User: The target is phosphoribosylglycinamide formyltransferase from the Terrabacteria group, possibly one domain of it: MFIMNIRNEINSIVSKKGQTFKKVCEIISEKTNNPTFNSNNLSSKISRKTITIRDVELILKELGYRIEFVEDK

The starting antibody Fv, numbered sequentially along each chain, is: VH: QVQLQQSGAEVKKPGESLKISCEASGYRFKFYYIGWVRQMPGKGLEWMGIIDTWDSDTRYSPPFQGQVTITADRSITTAYLEWSSLKASDTAMYYCARNALLDPDKGLDPWGQGTLVTVSS VL: DIQMTQSPDSLAVSLGERATINCESSQTLDPSFPLGPYLAWYQQKPGQPPKLLISWISNRASGVPDRFSGSGSGTSFTLTISSLQAEDVAVYYCQQEQVYPSTFGQGTRLEIK

In silico complex, binder last:
Amino acid sequence: MFIMNIRNEINSIVSKKGQTFKKVCEIISEKTNNPTFNSNNLSSKISRKTITIRDVELILKELGYRIEFVEDK
Amino acid sequence: QVQLQQSGAEVKKPGESLKISCEASGYRFKFYYIGWVRQMPGKGLEWMGIIDTWDSDTRYSPPFQGQVTITADRSITTAYLEWSSLKASDTAMYYCARNALLDPDKGLDPWGQGTLVTVSS
Amino acid sequence: DIQMTQSPDSLAVSLGERATINCESSQTLDPSFPLGPYLAWYQQKPGQPPKLLISWISNRASGVPDRFSGSGSGTSFTLTISSLQAEDVAVYYCQQEQVYPSTFGQGTRLEIK
């Protein structure tokens, strides 16, 4: 059974783009005028398992990704 | 409209310094790379290097490392290409071009109009 | 460094016919799932700066006619002009942007036969 590791998935994508998680969060925070959207807060949310799918969706959207639900047969 | 406006053509002698500019307008400068491309007369395109306008990190292609300096000034949304001592072999057209910071696979768009640099005795 | 080699160096094609330009990379361009590799095509007409045609192997840039298409994977990539027009006379370049330093192919000159 596969259980998604959100930290590892995000870090892999960020690394493939040649960026760091901190820098991506800073850029997104400024683009969206949301200063609470920073790497410390999001990393804490990941560790505490309180990160929302909307948080993840925003990060991925800025990196050119989307989230899809696929039926498990 | 998004555009990159380059400084005018230059005629220089070997050993002289030169700094050419690329002024960006119509978009948020700090969210994009600025790259520089050389085209020697009758030749193809050569990627020289790129500057990250967010943190000023620069990357150079090996032939240009230590030969030119790429900088940017965010307050006037302008990138620069500078030689401390020009050579006759620096005679070329120089283009700047934009690339997105978070999605660089969208290619170089737009390009500046080019700056012709002629270095002769 | 990734070398980009285009073929042919020059090409003459009759108006309305298909033109095909190839680009080969010295290493696999392995894009992140599900997108293709970081490869772009540019058109340069005499006296003009280059113009982006295709990004991400096959995504046409805004304003580029649909007769231009890109394809390929791994190390082999193709730009196709399905019905050549007179205004398509230019030099065409491929570029990889996946690994620094970014590199261009040597260019392919396209002419009317």

Every structure and outcome here is a computed prediction, with nothing measured in a lab.

With H: and L: marking the antibody's chains and target residues unprefixed, what do Y to W at position H:33 and D to I at position H:103 do?

Reply: Predicted affinity is about unchanged, and the starting design stays. H:Y33 hydrogen-bonds to the target's Q19, and H:D103 forms a salt bridge with K17. Tryptophan lacks the hydroxyl and isoleucine the charge, but the variant's placement is uncertain, so contacts cannot explain the tie.

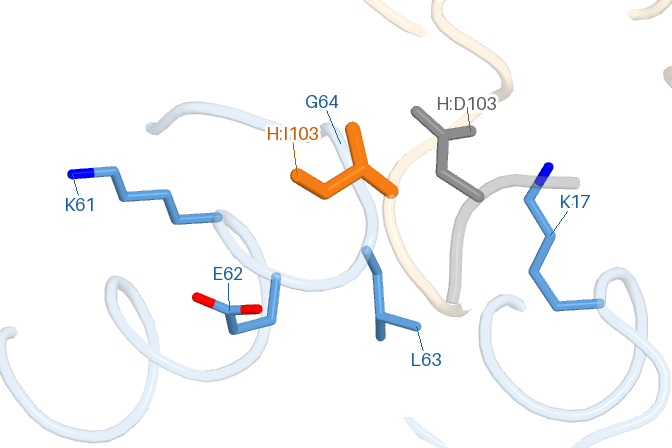
D to I at position H:103 near K17 and E62, with the old side chain gray, the new one orange and target residues blue. In every panel, a dashed line is a polar contact in that particular model; the text goes by what most predictions agree on, which may be fewer bonds.

User: What about T to L at position H:53 with D to Q at position H:103?

Reply: This variant is predicted to bind far better and becomes the best design so far. In CDR-H3, H:103 trades its salt bridge with K17 for a hydrogen bond to the E62 backbone and packing against L63 and G64. A longer, neutral amide plausibly suits this helix end, where backbone carbonyls can be exposed. H:53 has no consistent contact before or after, though its contribution cannot be separated.

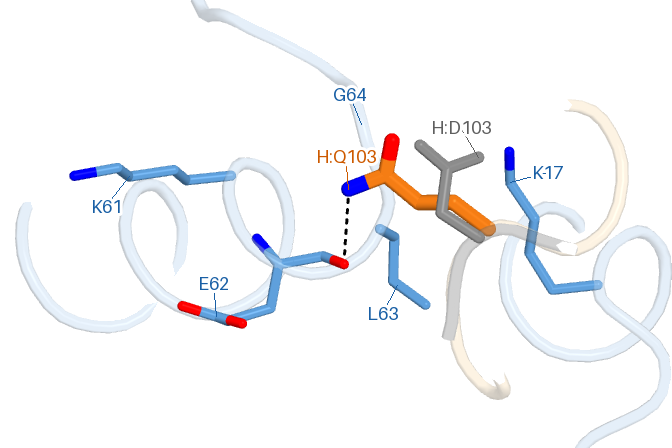
D to Q at position H:103, with K17, E62, L63 and G64.

User: And D to W at position H:55 with L to W at position L:35?

Reply: The pair is predicted to impair binding severely and is dropped. H:D55 pairs with K23, while L:L35 only grazes K17. No reliable pose emerges with the tryptophans; lost charge, added bulk or both could be responsible.

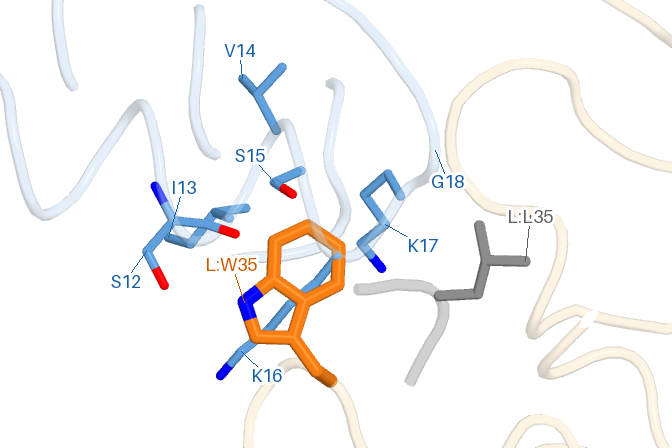
L to W at position L:35, overlaid on the earlier pose near K16 and K17.

User: How do L to R at position H:101 and P to R at position H:104 fare?

Reply: Predicted affinity decreases sharply, so neither is kept. H:L101 makes a backbone hydrogen bond with Q19, and H:P104 rests against K17. The arginines cannot be placed with confidence, but two added positive charges may be unwelcome near the target's lysines.

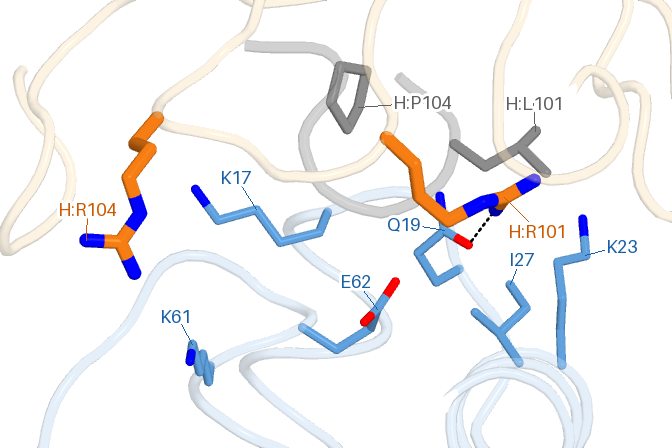
L to R at position H:101 and P to R at position H:104, with K17, Q19 and K23.

User: Suppose P to R at position H:104 comes with D to Y at position H:105?

Reply: That is computed to be highly unfavorable and is discarded. Both original residues engage K17, proline by packing and aspartate by a salt bridge. H:R104 merely brushes K16 and K17, while H:Y105 lies against G64.

Their neighbors adjust. H:L101 exchanges its bond with Q19 for packing on I27, H:L102 meets Q19, and H:Q103 leaves L63 while gaining a bond to the K61 backbone. These gains apparently fail to offset the looser hold on K17.

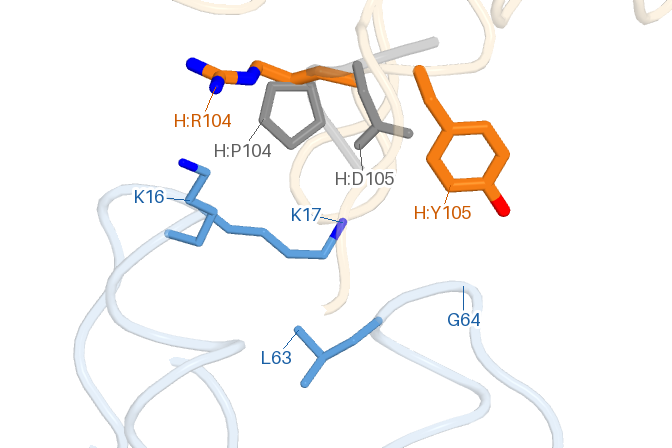
P to R at position H:104 and D to Y at position H:105, with K16, K17 and G64.

User: What happens with L to G at position H:102 and P to L at position L:34?

Reply: The variant is predicted to bind much worse and is set aside. H:L102 nestles against I27, E62 and L63, whereas L:P34 has no regular partner. The new pose is unresolved. Glycine probably leaves a hydrophobic patch uncovered, although losing proline could also reshape CDR-L1.

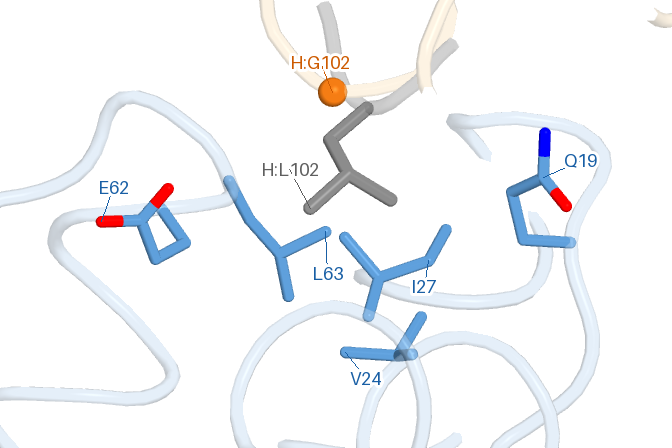
L to G at position H:102, overlaid on the earlier pose beside I27, E62 and L63.

User: What does Q to G at position H:103 do alone?

Reply: It is predicted to be very harmful, so glutamine stays. Glycine has no side chain to bond with the E62 backbone or cover L63 and G64, and the model finds no dependable pose. This single mutation shows that H:103 itself matters, perhaps through both its contacts and the stiffness of the loop.

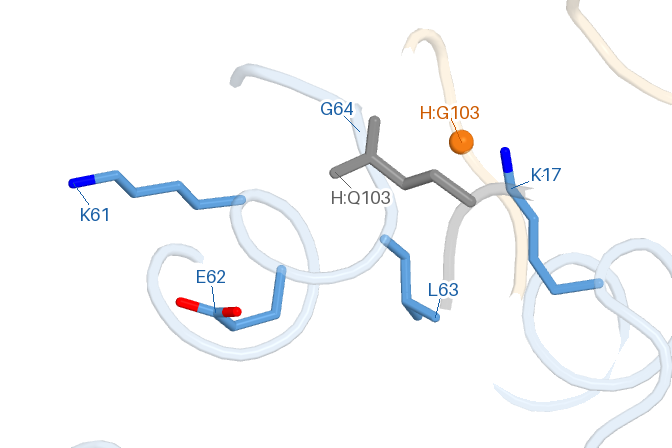
Q to G at position H:103, overlaid on the earlier pose near E62, L63 and G64.

User: How about K to R at position H:30 with E to Y at position L:97?

Reply: Together they are predicted to improve binding, making this the best design so far. H:R30 retains the lysine's salt bridge to the target's E30, possibly with better geometry from its broad guanidinium group. Neither residue at L:97 steadily touches the target, but L:S32 gains a backbone hydrogen bond with K16. Either mutation could account for the gain.

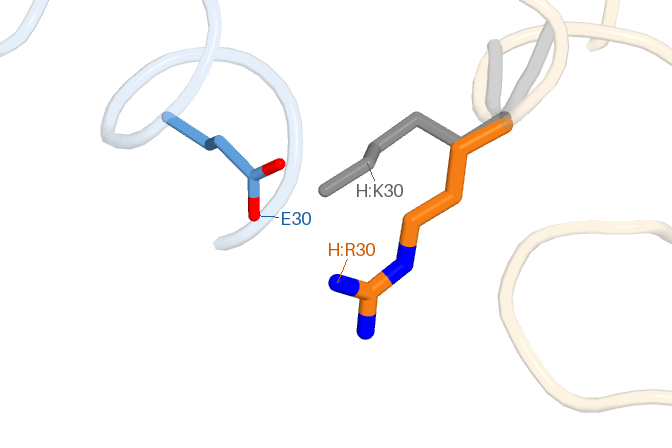
K to R at position H:30, with the target's E30.

User: And D to E at position H:52 with W to H at position H:54?

Reply: Predicted affinity decreases greatly, and both are rejected. H:D52 forms a salt bridge with K23, while H:W54 spreads along the helix over K23, E26, I27 and E30. The replacements have no trustworthy placement. Histidine may cover too little of that surface, and the longer glutamate may misplace its charge.

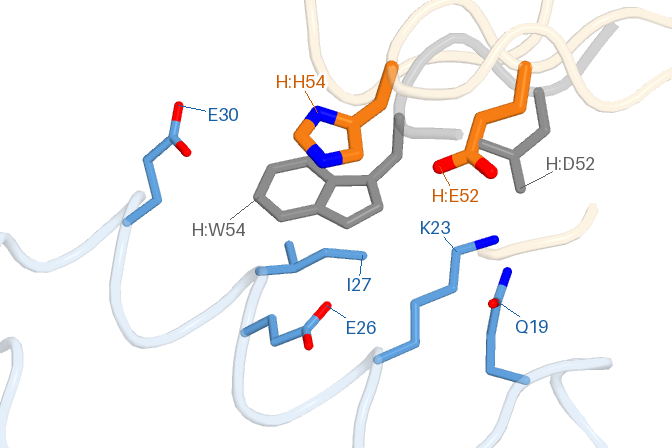
D to E at position H:52 and W to H at position H:54, overlaid on the earlier pose by K23, E26, I27 and E30.

User: What follows from L to R at position H:102 and Q to H at position H:103?

Reply: They are computed to be strongly unfavorable and are not retained. H:L102 contacts V24, I27, E62 and L63; arginine keeps only E62, adding a salt bridge there. H:H103 loses glutamine's backbone bond to E62 and just skims K61 and G64.

The antibody shifts, bringing H:D55 against K23 and L:L35 against Y65. It loses the contacts of H:L101 with Q19, H:P104 with K17 and L:Y38 with the K16 backbone. The new salt bridge seems a poor exchange for the lost packing and hydrogen bonds.

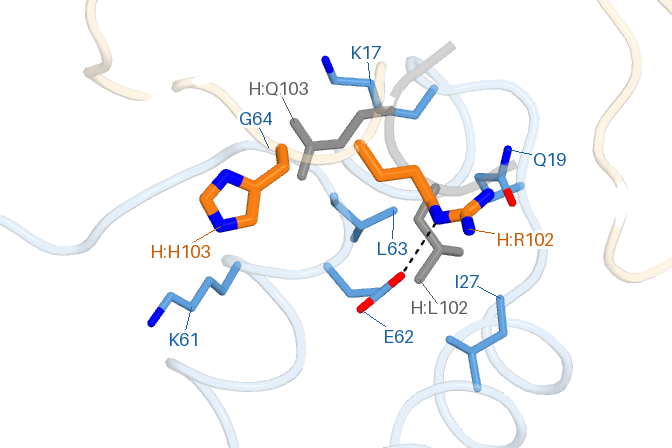
L to R at position H:102 and Q to H at position H:103, with I27, E62, L63 and G64.

User: What about W to R at position H:54 with Q to T at position H:103?

Reply: This variant is predicted to bind far worse and goes no further. Its pose is uncertain, but arginine removes the broad ring lying over I27 and adds positive charge near K23. Threonine may also be too short to reach the E62 backbone.

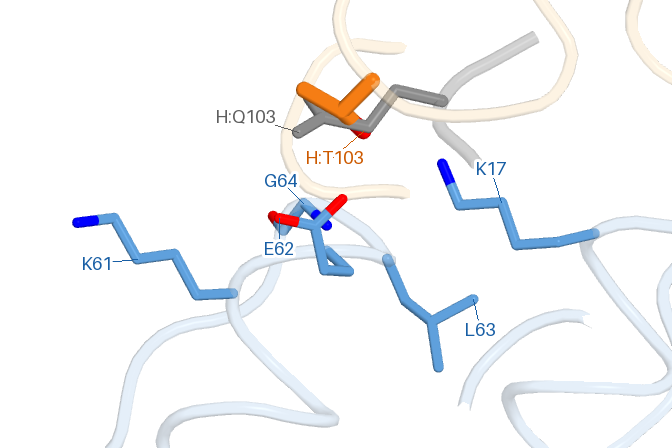
Q to T at position H:103, with E62, L63 and G64.

User: And W to Y at position H:54 with Q to G at position H:103?

Reply: The combination is predicted to impair binding heavily and is left behind. No clear pose shows whether tyrosine preserves tryptophan's helix contacts. Because glycine at H:103 is already very harmful alone in the predictions, this says little about tyrosine.

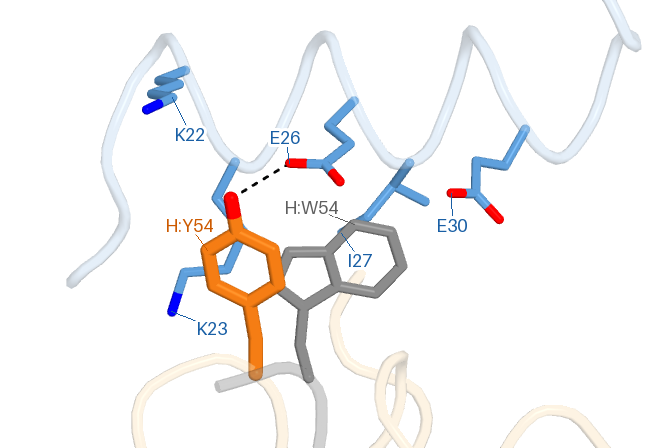
W to Y at position H:54, with K23, E26, I27 and E30.

User: How does I to T at position L:57 fare?

Reply: It is predicted to be helpful, and the variant becomes the best design so far. Neither side chain at this CDR-L2 position makes a lasting target contact. L:S32 loses its backbone hydrogen bond with K16, though it still hydrogen-bonds to that residue. The contacts do not explain the gain.

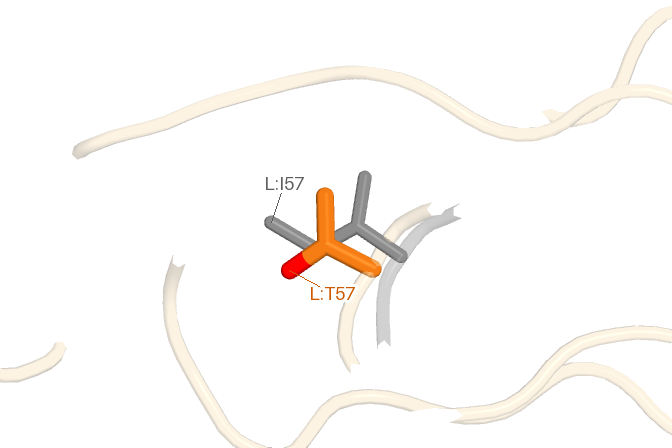
I to T at position L:57, with no target residue near enough to draw.

User: What do R to E at position H:30 and Y to D at position H:33 do?

Reply: Predicted affinity decreases steeply, so neither is adopted. H:R30 pairs with the target's E30, and H:Y33 bonds to Q19. The variant has no convincing pose. Glutamate would likely repel E30, and aspartate may fall short of Q19.

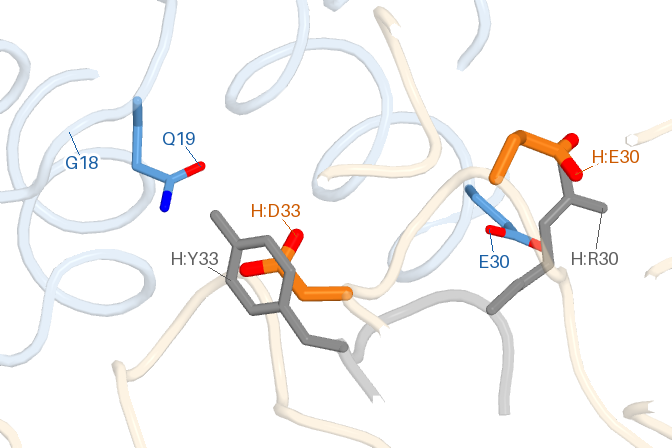
R to E at position H:30 and Y to D at position H:33, with the target's Q19 and E30.

User: And L to Y at position H:102 with S to N at position L:32?

Reply: These are predicted to be very harmful and are not kept. H:L102 fits among V24, I27, E62 and L63, and L:S32 hydrogen-bonds to K16. The new contacts are uncertain; tyrosine may be too large for that patch, or asparagine may disturb the K16 bond.

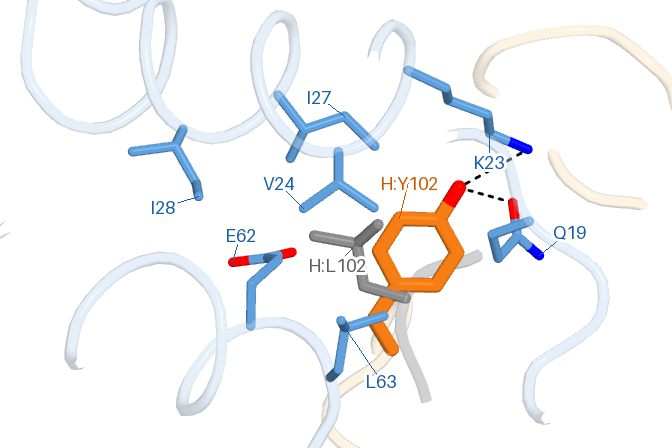
L to Y at position H:102, with V24, I27, E62 and L63.

User: Which design is best overall?

Reply: It carries H:R30, H:L53, H:Q103, L:T57 and L:Y97. It is predicted to bind far better than the start, with a confidently modelled interface: VH: QVQLQQSGAEVKKPGESLKISCEASGYRFRFYYIGWVRQMPGKGLEWMGIIDLWDSDTRYSPPFQGQVTITADRSITTAYLEWSSLKASDTAMYYCARNALLQPDKGLDPWGQGTLVTVSS VL: DIQMTQSPDSLAVSLGERATINCESSQTLDPSFPLGPYLAWYQQKPGQPPKLLISWTSNRASGVPDRFSGSGSGTSFTLTISSLQAEDVAVYYCQQYQVYPSTFGQGTRLEIK

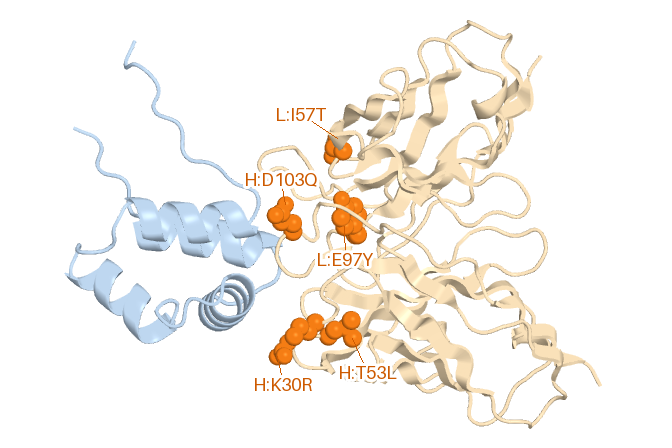
The final complex, with the target pale blue, the antibody pale orange and mutated side chains as orange spheres.

User: What does this target want from a binder?

Reply: Along the helix from K23 to K31, the predictions favor aromatic rings at H:31 and H:54, aspartates at H:52 and H:55 for K23, and a positive residue at H:30 for E30. In CDR-H3, they favor leucines at H:101 and H:102 against the hydrophobic surface around I27, and glutamine at H:103 reaching the E62 backbone. H:P104 and H:D105 hold K17, H:Y33 bonds to Q19, and L:S32, L:F33 and L:Y38 meet K16.

Most of these preferences rest on modelled contacts or paired mutations; only glutamine over glycine at H:103 and threonine over isoleucine at L:57 are isolated. With that caution, the predictions argue against adding arginine to CDR-H3, removing the charged partners of K23 and E30, replacing H:L102 or H:D105, and shortening H:Q103.